# Changing a minibinder against a viral RNase H domain

The target is the RNase H type-1 domain of the Gag-Pro-Pol polyprotein from human T-cell leukemia virus 3.

Target sequence: INHAPCLFSDGSASKAAFIIWDRQVIHQQVLSLPSTCSAQAGELFGLLAGLQKSQPWVALNIFLDSKFLIGHLRRMALGAFPGPSTQCELHTQLLPLLQGKTVYVHHVRSHTLLQDPISRLNEATDALMLAPLL

Starting binder sequence: WNLSEVKDPELRRRMLKELDRELDEELDKIDKGEIPREVLVIEISKVDGGEIEIAAYYIDPGGRRRPFYRARFRLQ

A model of the two together, with the target as the first chain:
């Protein structure tokens, strides 16, 4: 946990975003999603995009405000069959990206008045998705 | 709070440096169990013969591990 890089990710039906922090912001990105995307798929896209930029590290802190996505990671770790076919396809993309890593998954609540650094970075990730169009 | 709203480069640099110090302290407290957080840990490692091992457990708010899964399977 201590000294490992931090990945913050989030998503909605229209946007996905992540911030990677290792002593500073290393990467940040917002992605526009297809109009057919669900909010849950958006959250998974944000995590997948962040993990693709995290591949060199052997340890990683992941911060999510999504109980759906944390449950998805738990099911992947148990080798359980994924749910609907779209989520099944995204689920199978997670395992190769986590290979060779120890990941620490933290649940963070959004929209709190808390001023701790984890809450602030989670809100910064959410704010990337609220950025003006284009 | 949005870092992109801070236009002064020197102020932004100082805010980010302070945030780094604060985050490092917070992570250290979580690691030591001084902050009550439940953390899902997933470890994926190689074993001989091209197999992988997945170990999954929780670190509870008291800092104790609660293992709930361990398996091996082949990458392909």
């Amino acid at each position: 946990i201590n000294h490992a890089p931090c990945l913050f990710s989030d998503g909605s039906a229209s946007k996905a975003a992540f911030i990677i922090w290792d002593r500073q912001v290393i990467h940040q990105q917002v992605l526009s999603l297809p109009s057919t995307c669900s909010a849950q798929a958006g959250e998974l896209f944000g995590l997948l995009a962040g993990l693709q930029k995290s591949q060199p590290w052997v340890a990683l802190n992941i911060f999510l405000d999504s109980k759906f996505l944390i449950g998805h990671l738990r099911r992947m770790a148990l080798g359980a069959f994924p749910g609907p076919s779209t989520q099944c396809e995204l689920h199978t993309q997670l395992l190769p990206l986590l290979q060779g890593k120890t990941v620490y998954v933290h649940h963070v609540r959004s929209h709190t008045l808390l001023q701790d650094p984890i809450s602030r970075l989670n809100e910064a990730t959410d704010a990337l998705m609220l950025a003006p169009l284009l | 709070w949005n870092l992109s709203e801070v236009k002064d480069p020197e102020l932004r640099r100082r805010m980010l440096k302070e945030l780094d110090r604060e985050l490092d302290e917070e992570l250290d407290k979580i690691d030591k169990g001084e902050i009550p957080r439940e953390v899902l840990v997933i470890e994926i490692s190689k074993v001989d013969g091209g197999e992988i091992e997945i170990a999954a457990y929780y670190i509870d708010p008291g800092g104790r591990r609660r293992p709930f899964y361990r398996a091996r399977f082949r990458l392909q």

All structures and outcomes here are computed predictions, not measurements, and real binding may differ.

## The first strand and the helix

Is predicted binding worse or better with p.Glu43Arg? Glu43, on the binder's first strand, rests against target Thr102.

Result: Slightly better, so this design becomes the template, the best so far and the basis for further changes. Arg43 only grazes target Lys101 and Thr102, which does not explain the gain.

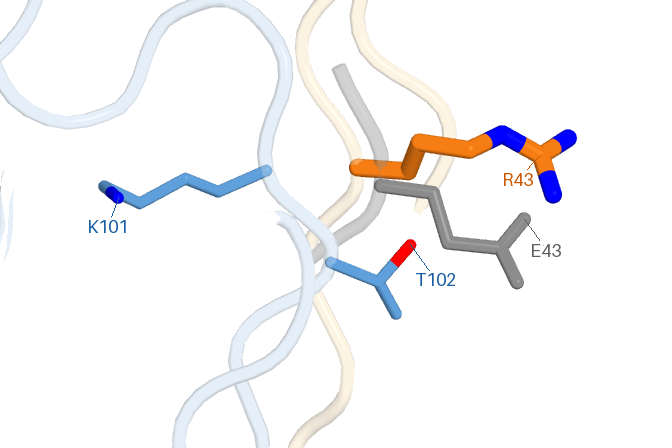
Close-up of p.Glu43Arg, with the old side chain gray, the new one orange, and target Lys101 and Thr102 blue. Each close-up shows one of several predicted models, with close polar atoms joined by dashes; only those that persist from model to model count as bonds in the text.

How does p.Leu23Ile/p.Asp24Arg/p.Tyr69Trp/p.Phe73Ile affect the bound state? In the binder's helix, Leu23 touches target Trp21 and Pro117, and Asp24 hydrogen-bonds to target His3. On the third strand, Tyr69 meets target Ala77 and Leu78, and Phe73 meets target Phe81 and Leu95.

Result: Its predicted stability is about the same, and the template stays. Arg24 forms a salt bridge with target Asp22, but binder Leu19 and Ile73 lose some packing, so gains and losses may cancel.

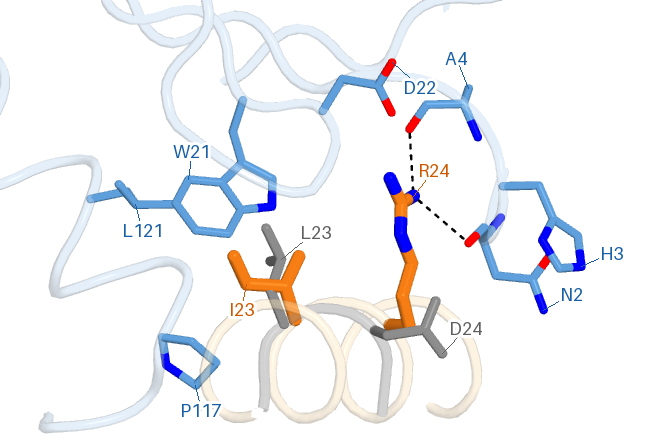
The changes p.Leu23Ile/p.Asp24Arg with target His3, Trp21, Asp22 and Pro117.

Does p.Val39Phe/p.Ile42Trp/p.Ile44Gln make the association less stable? These first-strand residues touch target Tyr104, Leu73 and Leu98 respectively, among others, and both isoleucines form backbone-to-backbone hydrogen bonds with the target.

Result: Yes, it is predicted to be far less stable. The binder cannot be placed reliably, perhaps because bulkier or more polar side chains disrupt the strand pairing.

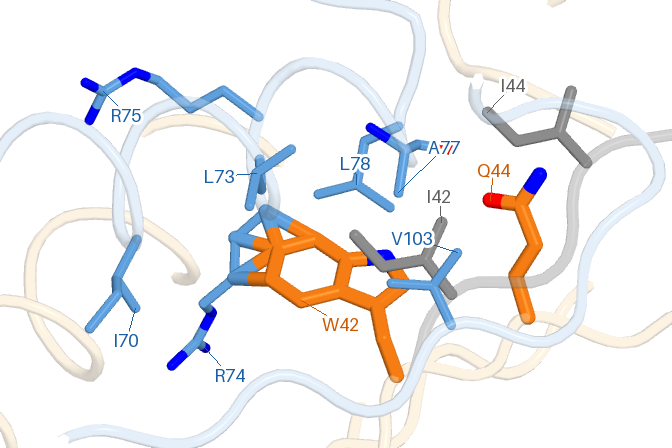
The changes p.Ile42Trp/p.Ile44Gln with target Leu73, Ala77 and Val103.

Is binding worse or better with p.Val47Leu, at a first-strand position with no lasting target contact?

Result: Neither; expected binding is essentially unchanged, and the template keeps valine. Leucine finds no lasting contact either.

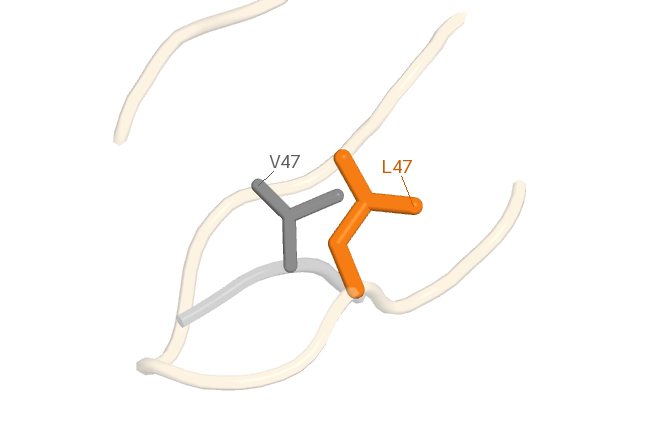
The change p.Val47Leu, old binder overlaid on the new pose, with no target residue near enough to draw.

## The loop before the first strand, and other sites

What is the impact of p.Lys17Glu/p.Arg37Glu/p.Lys46Pro/p.Tyr69Trp on the bound state? Helix residue Lys17 has no regular target partner, while loop residue Arg37 touches target His106 and hydrogen-bonds to the His107 backbone. First-strand Lys46 meets target Gln99, and Tyr69 lies against target Ala77 and Leu78.

Result: The modelled bound state is stabilised, and all four changes enter the template. Glu37 forms a salt bridge with target Lys67 and a hydrogen bond with His107, while Trp69 hydrogen-bonds to the target's Ala77 backbone. Glu17 and Pro46 make no persistent contact. The new charge pair plausibly helps, though no change is isolated.

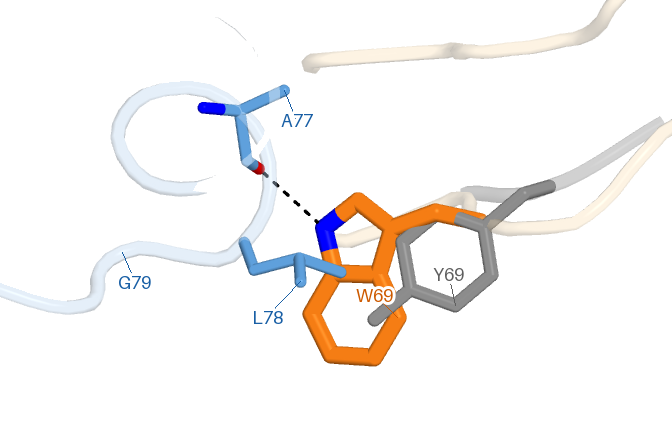
The change p.Tyr69Trp with target Ala77, Leu78 and Gly79.

## The helix and the second strand

Does p.Leu23Ile alone make the association less stable? Leu23 sits against target Trp21, Pro117 and Ile118.

Result: Yes, far less stable in the prediction. The binder shifts, bringing Ile23 to target Arg74 and taking the helix off target Trp21. Isoleucine branches closer to the backbone, which may fit poorly in this template.

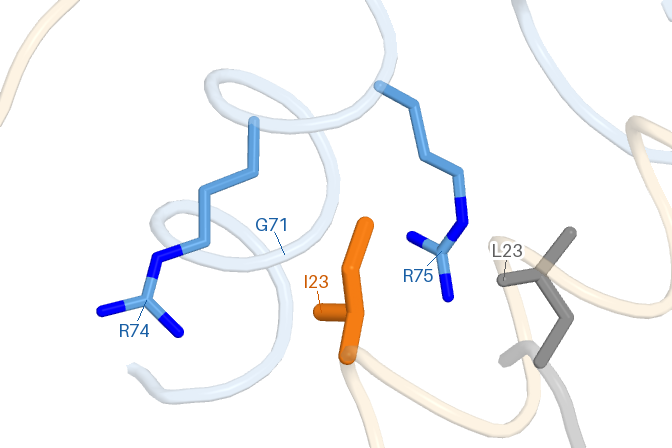
The change p.Leu23Ile with target Gly71, Arg74 and Arg75, old binder overlaid on the new pose.

Is binding worse or better with p.Tyr58Trp? Tyr58, on the second strand, hydrogen-bonds to target Arg74.

Result: Predicted binding is far worse. Trp58 only brushes that arginine, and the binder moves, losing helix contacts with target Trp21. The missing hydroxyl or the larger ring could be responsible.

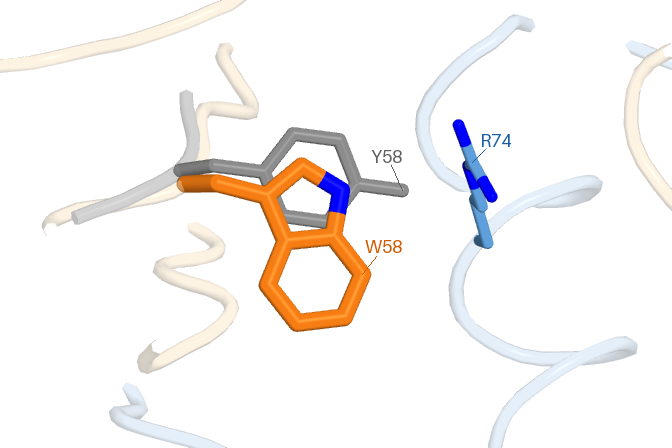
The change p.Tyr58Trp with target Arg74.

How would you characterise the impact of p.Leu19Ala/p.Gly50Asn/p.Ala71Gly? Helix residue Leu19 contacts target Trp21 and Pro117; loop Gly50 and third-strand Ala71 have no consistent target contacts.

Result: The computed bound state is destabilised. The pose changes, leaving Ala19 in faint contact with target Leu78. Lost hydrophobic bulk is a likely cause, although glycine could also loosen the binder's sheet.

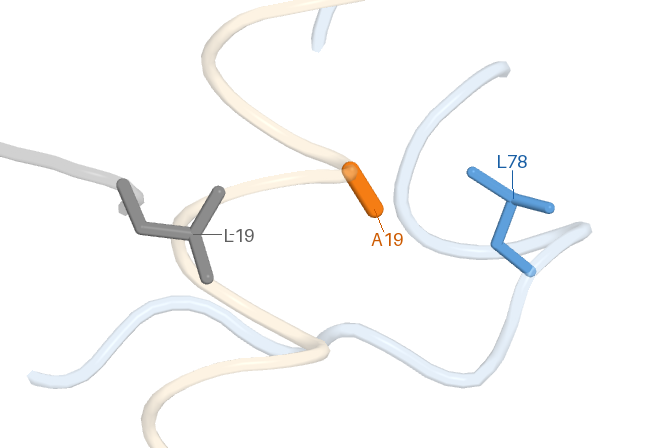
The change p.Leu19Ala with target Leu78, old binder overlaid on the new pose.

Does p.Ile54Met weaken the association? Second-strand Ile54 rests on target Ala77.

Result: Yes, it is expected to weaken. Met54 also reaches target Met76, but the binder loses contacts with target Asn2, Thr102 and Val105. The longer side chain may disturb the wider fit.

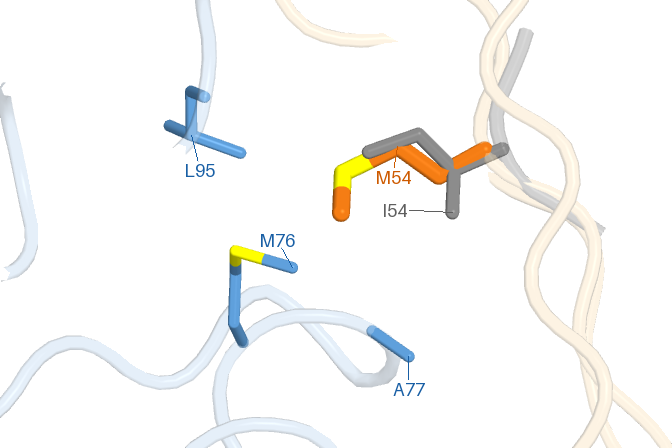
The change p.Ile54Met with target Met76, Ala77 and Leu95.

## Around target Tyr104 and Trp21

Is binding worse or better with p.Val41Met? First-strand Val41 lies against target Tyr104.

Result: Far worse, as modelled. No reliable binding pose emerges, suggesting that this position prefers compact, strand-favouring valine to long, flexible methionine.

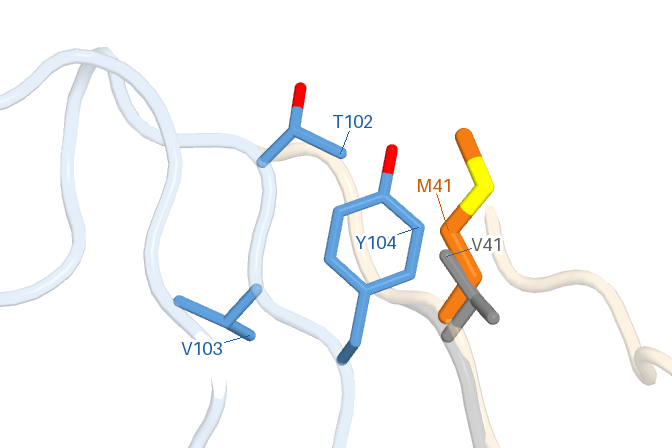
The change p.Val41Met with target Thr102, Val103 and Tyr104.

What does p.Leu23Ile/p.Asp24Arg/p.Gly50Asn do to the bound state? Leu23 touches target Trp21, Pro117 and Ile118, Asp24 hydrogen-bonds to target His3, and Gly50 has no regular partner.

Result: It is predicted to be stabilised, and this design becomes the template. Ile23 keeps target Trp21 and Pro117, Arg24 skims target Asn2 and His3, and Asn50 remains unengaged. These contacts do not explain the gain. Ile23 is tolerated in both designs containing Arg24, so its effect may depend on that neighbour.

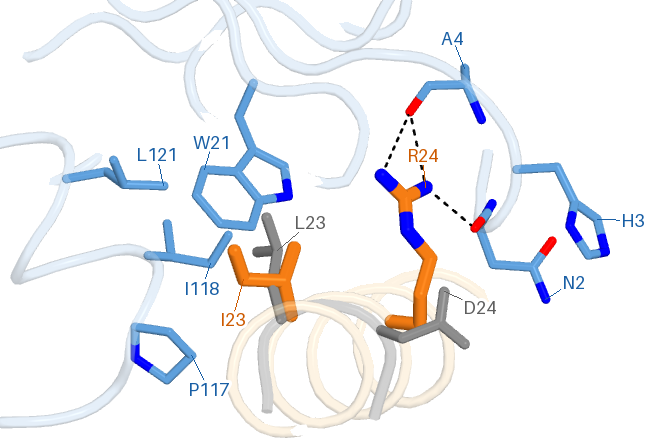
The changes p.Leu23Ile/p.Asp24Arg with target Asn2, His3, Trp21 and Pro117.

Does p.Trp1Asp/p.Asp20Tyr/p.Leu27Ser/p.Trp69Leu make the association less stable? N-terminal Trp1 touches target Trp21, Leu121 and Ala124. In the helix, Asp20 hydrogen-bonds to target Trp21, and Leu27 meets target Asn2 and Cys6. Trp69 contacts target Ala77 and Leu78.

Result: Yes, predicted stability falls sharply. In a shifted pose, Asp1 and Ser27 lose contact, Tyr20 moves to target Ile19, Val25 and Leu121, and Leu69 keeps only target Leu78. Making two hydrophobic contact residues polar probably contributes.

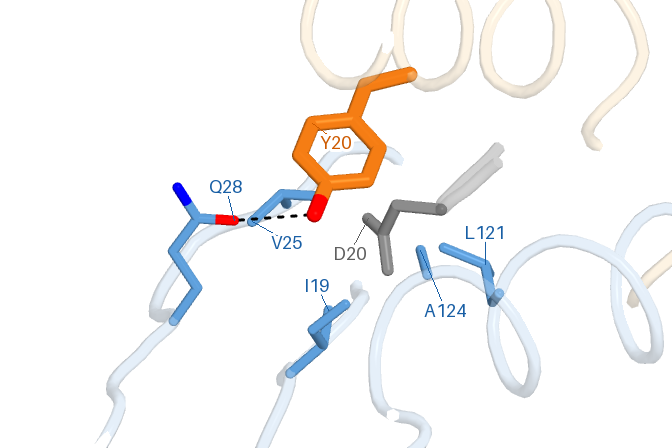
The change p.Asp20Tyr with target Ile19, Val25, Gln28 and Leu121, old binder overlaid on the new pose.

Is binding worse or better with p.Leu19Tyr/p.Asp20Ile/p.Arg24Lys/p.Glu37Ser? Leu19 and Asp20 engage target Trp21, Arg24 lightly touches target Asn2 and His3, and Glu37 forms salt bridges with target Lys67 and Arg109.

Result: Expected binding is far worse, with no dependable pose. Crowding at binder position 19 and the loss of two interacting carboxylates are possible reasons, but cannot be separated.

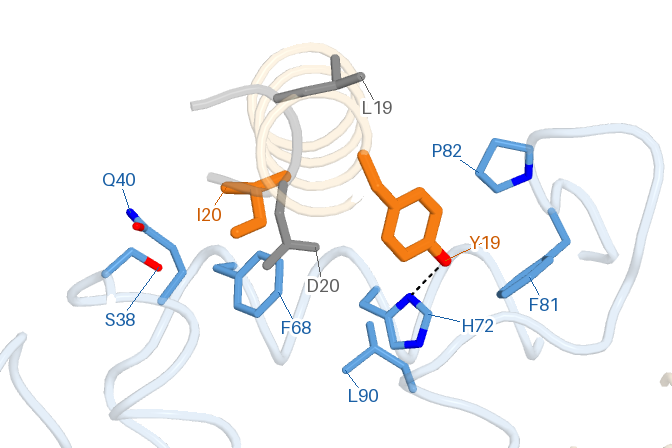
The changes p.Leu19Tyr/p.Asp20Ile with target Phe68, His72 and Phe81, old binder overlaid on the new pose.

## Near target Arg74 and Asp116

How does p.Tyr58Asp affect the bound state? In this template, Tyr58 makes only slight contact with target Arg74.

Result: The modelled bound state is strongly destabilised. Asp58 gains a salt bridge with that arginine, but the first strand loses contacts with target Met76, Leu95 and Thr102. Since tryptophan also fares badly, tyrosine's particular shape may support the binder's sheet.

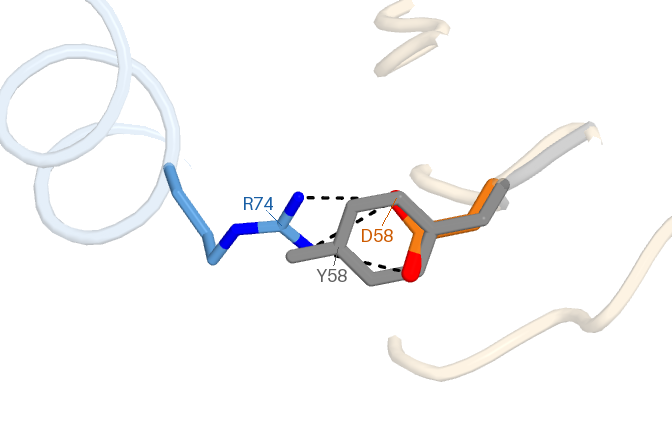
The change p.Tyr58Asp with target Arg74.

Does p.Glu26Tyr make the association less stable? Helix residue Glu26 touches target Pro117 and sits near the likewise negative target Asp116.

Result: Yes, much less stable by prediction. Tyr26 removes the like-charge pairing and meets target Ile118, but binder Glu37 loses its salt bridge to target Lys67. The bulky ring may unsettle contacts elsewhere.

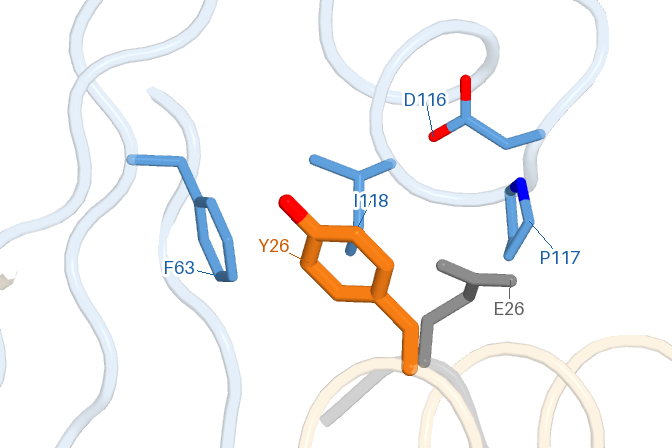
The change p.Glu26Tyr with target Phe63, Asp116, Pro117 and Ile118.

## The whole interface

The best design carries p.Lys17Glu/p.Leu23Ile/p.Asp24Arg/p.Arg37Glu/p.Glu43Arg/p.Lys46Pro/p.Gly50Asn/p.Tyr69Trp. Its predicted binding is far better than the starting binder's, with moderate confidence in the interface.

Final binder sequence: WNLSEVKDPELRRRMLEELDREIREELDKIDKGEIPEEVLVIRISPVDGNEIEIAAYYIDPGGRRRPFWRARFRLQ

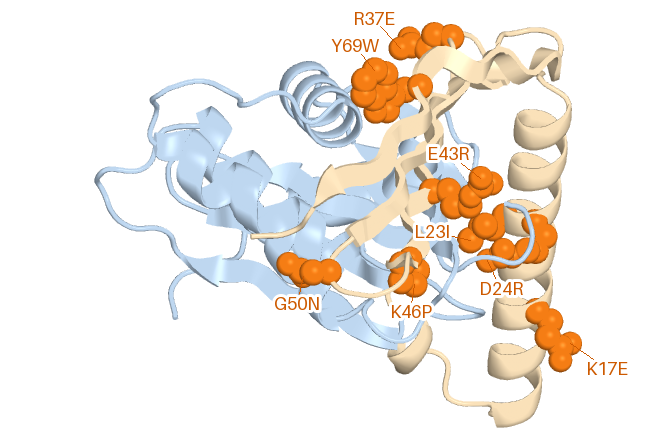
The final complex, target pale blue and binder pale orange, with side chains that differ from the start as orange spheres.

What does this target want from a binder?

The predictions favour a first strand that pairs with the backbone of target Gly100, Lys101, Val103 and Val105, carrying branched aliphatic residues: binder Val39, Leu40, Val41, Ile42 and Ile44. They also favour a helix that sets aliphatic residues 16, 19 and 23 against the target's Trp21–Pro117 patch, with binder Asp20 supplying a hydrogen bond. An acidic residue at binder position 37 appears to suit target Lys67 and Arg109, and an aromatic one at 69 suits target Leu78.

The predictions argue against methionine at binder positions 41 or 54, tryptophan or aspartate at 58, tyrosine at 26, and Ile23 introduced alone. Combinations that enlarge the first strand's contact residues or replace Leu19 or Asp20 also fare poorly. A new local contact does not appear worth disturbing the fit of the strand or helix.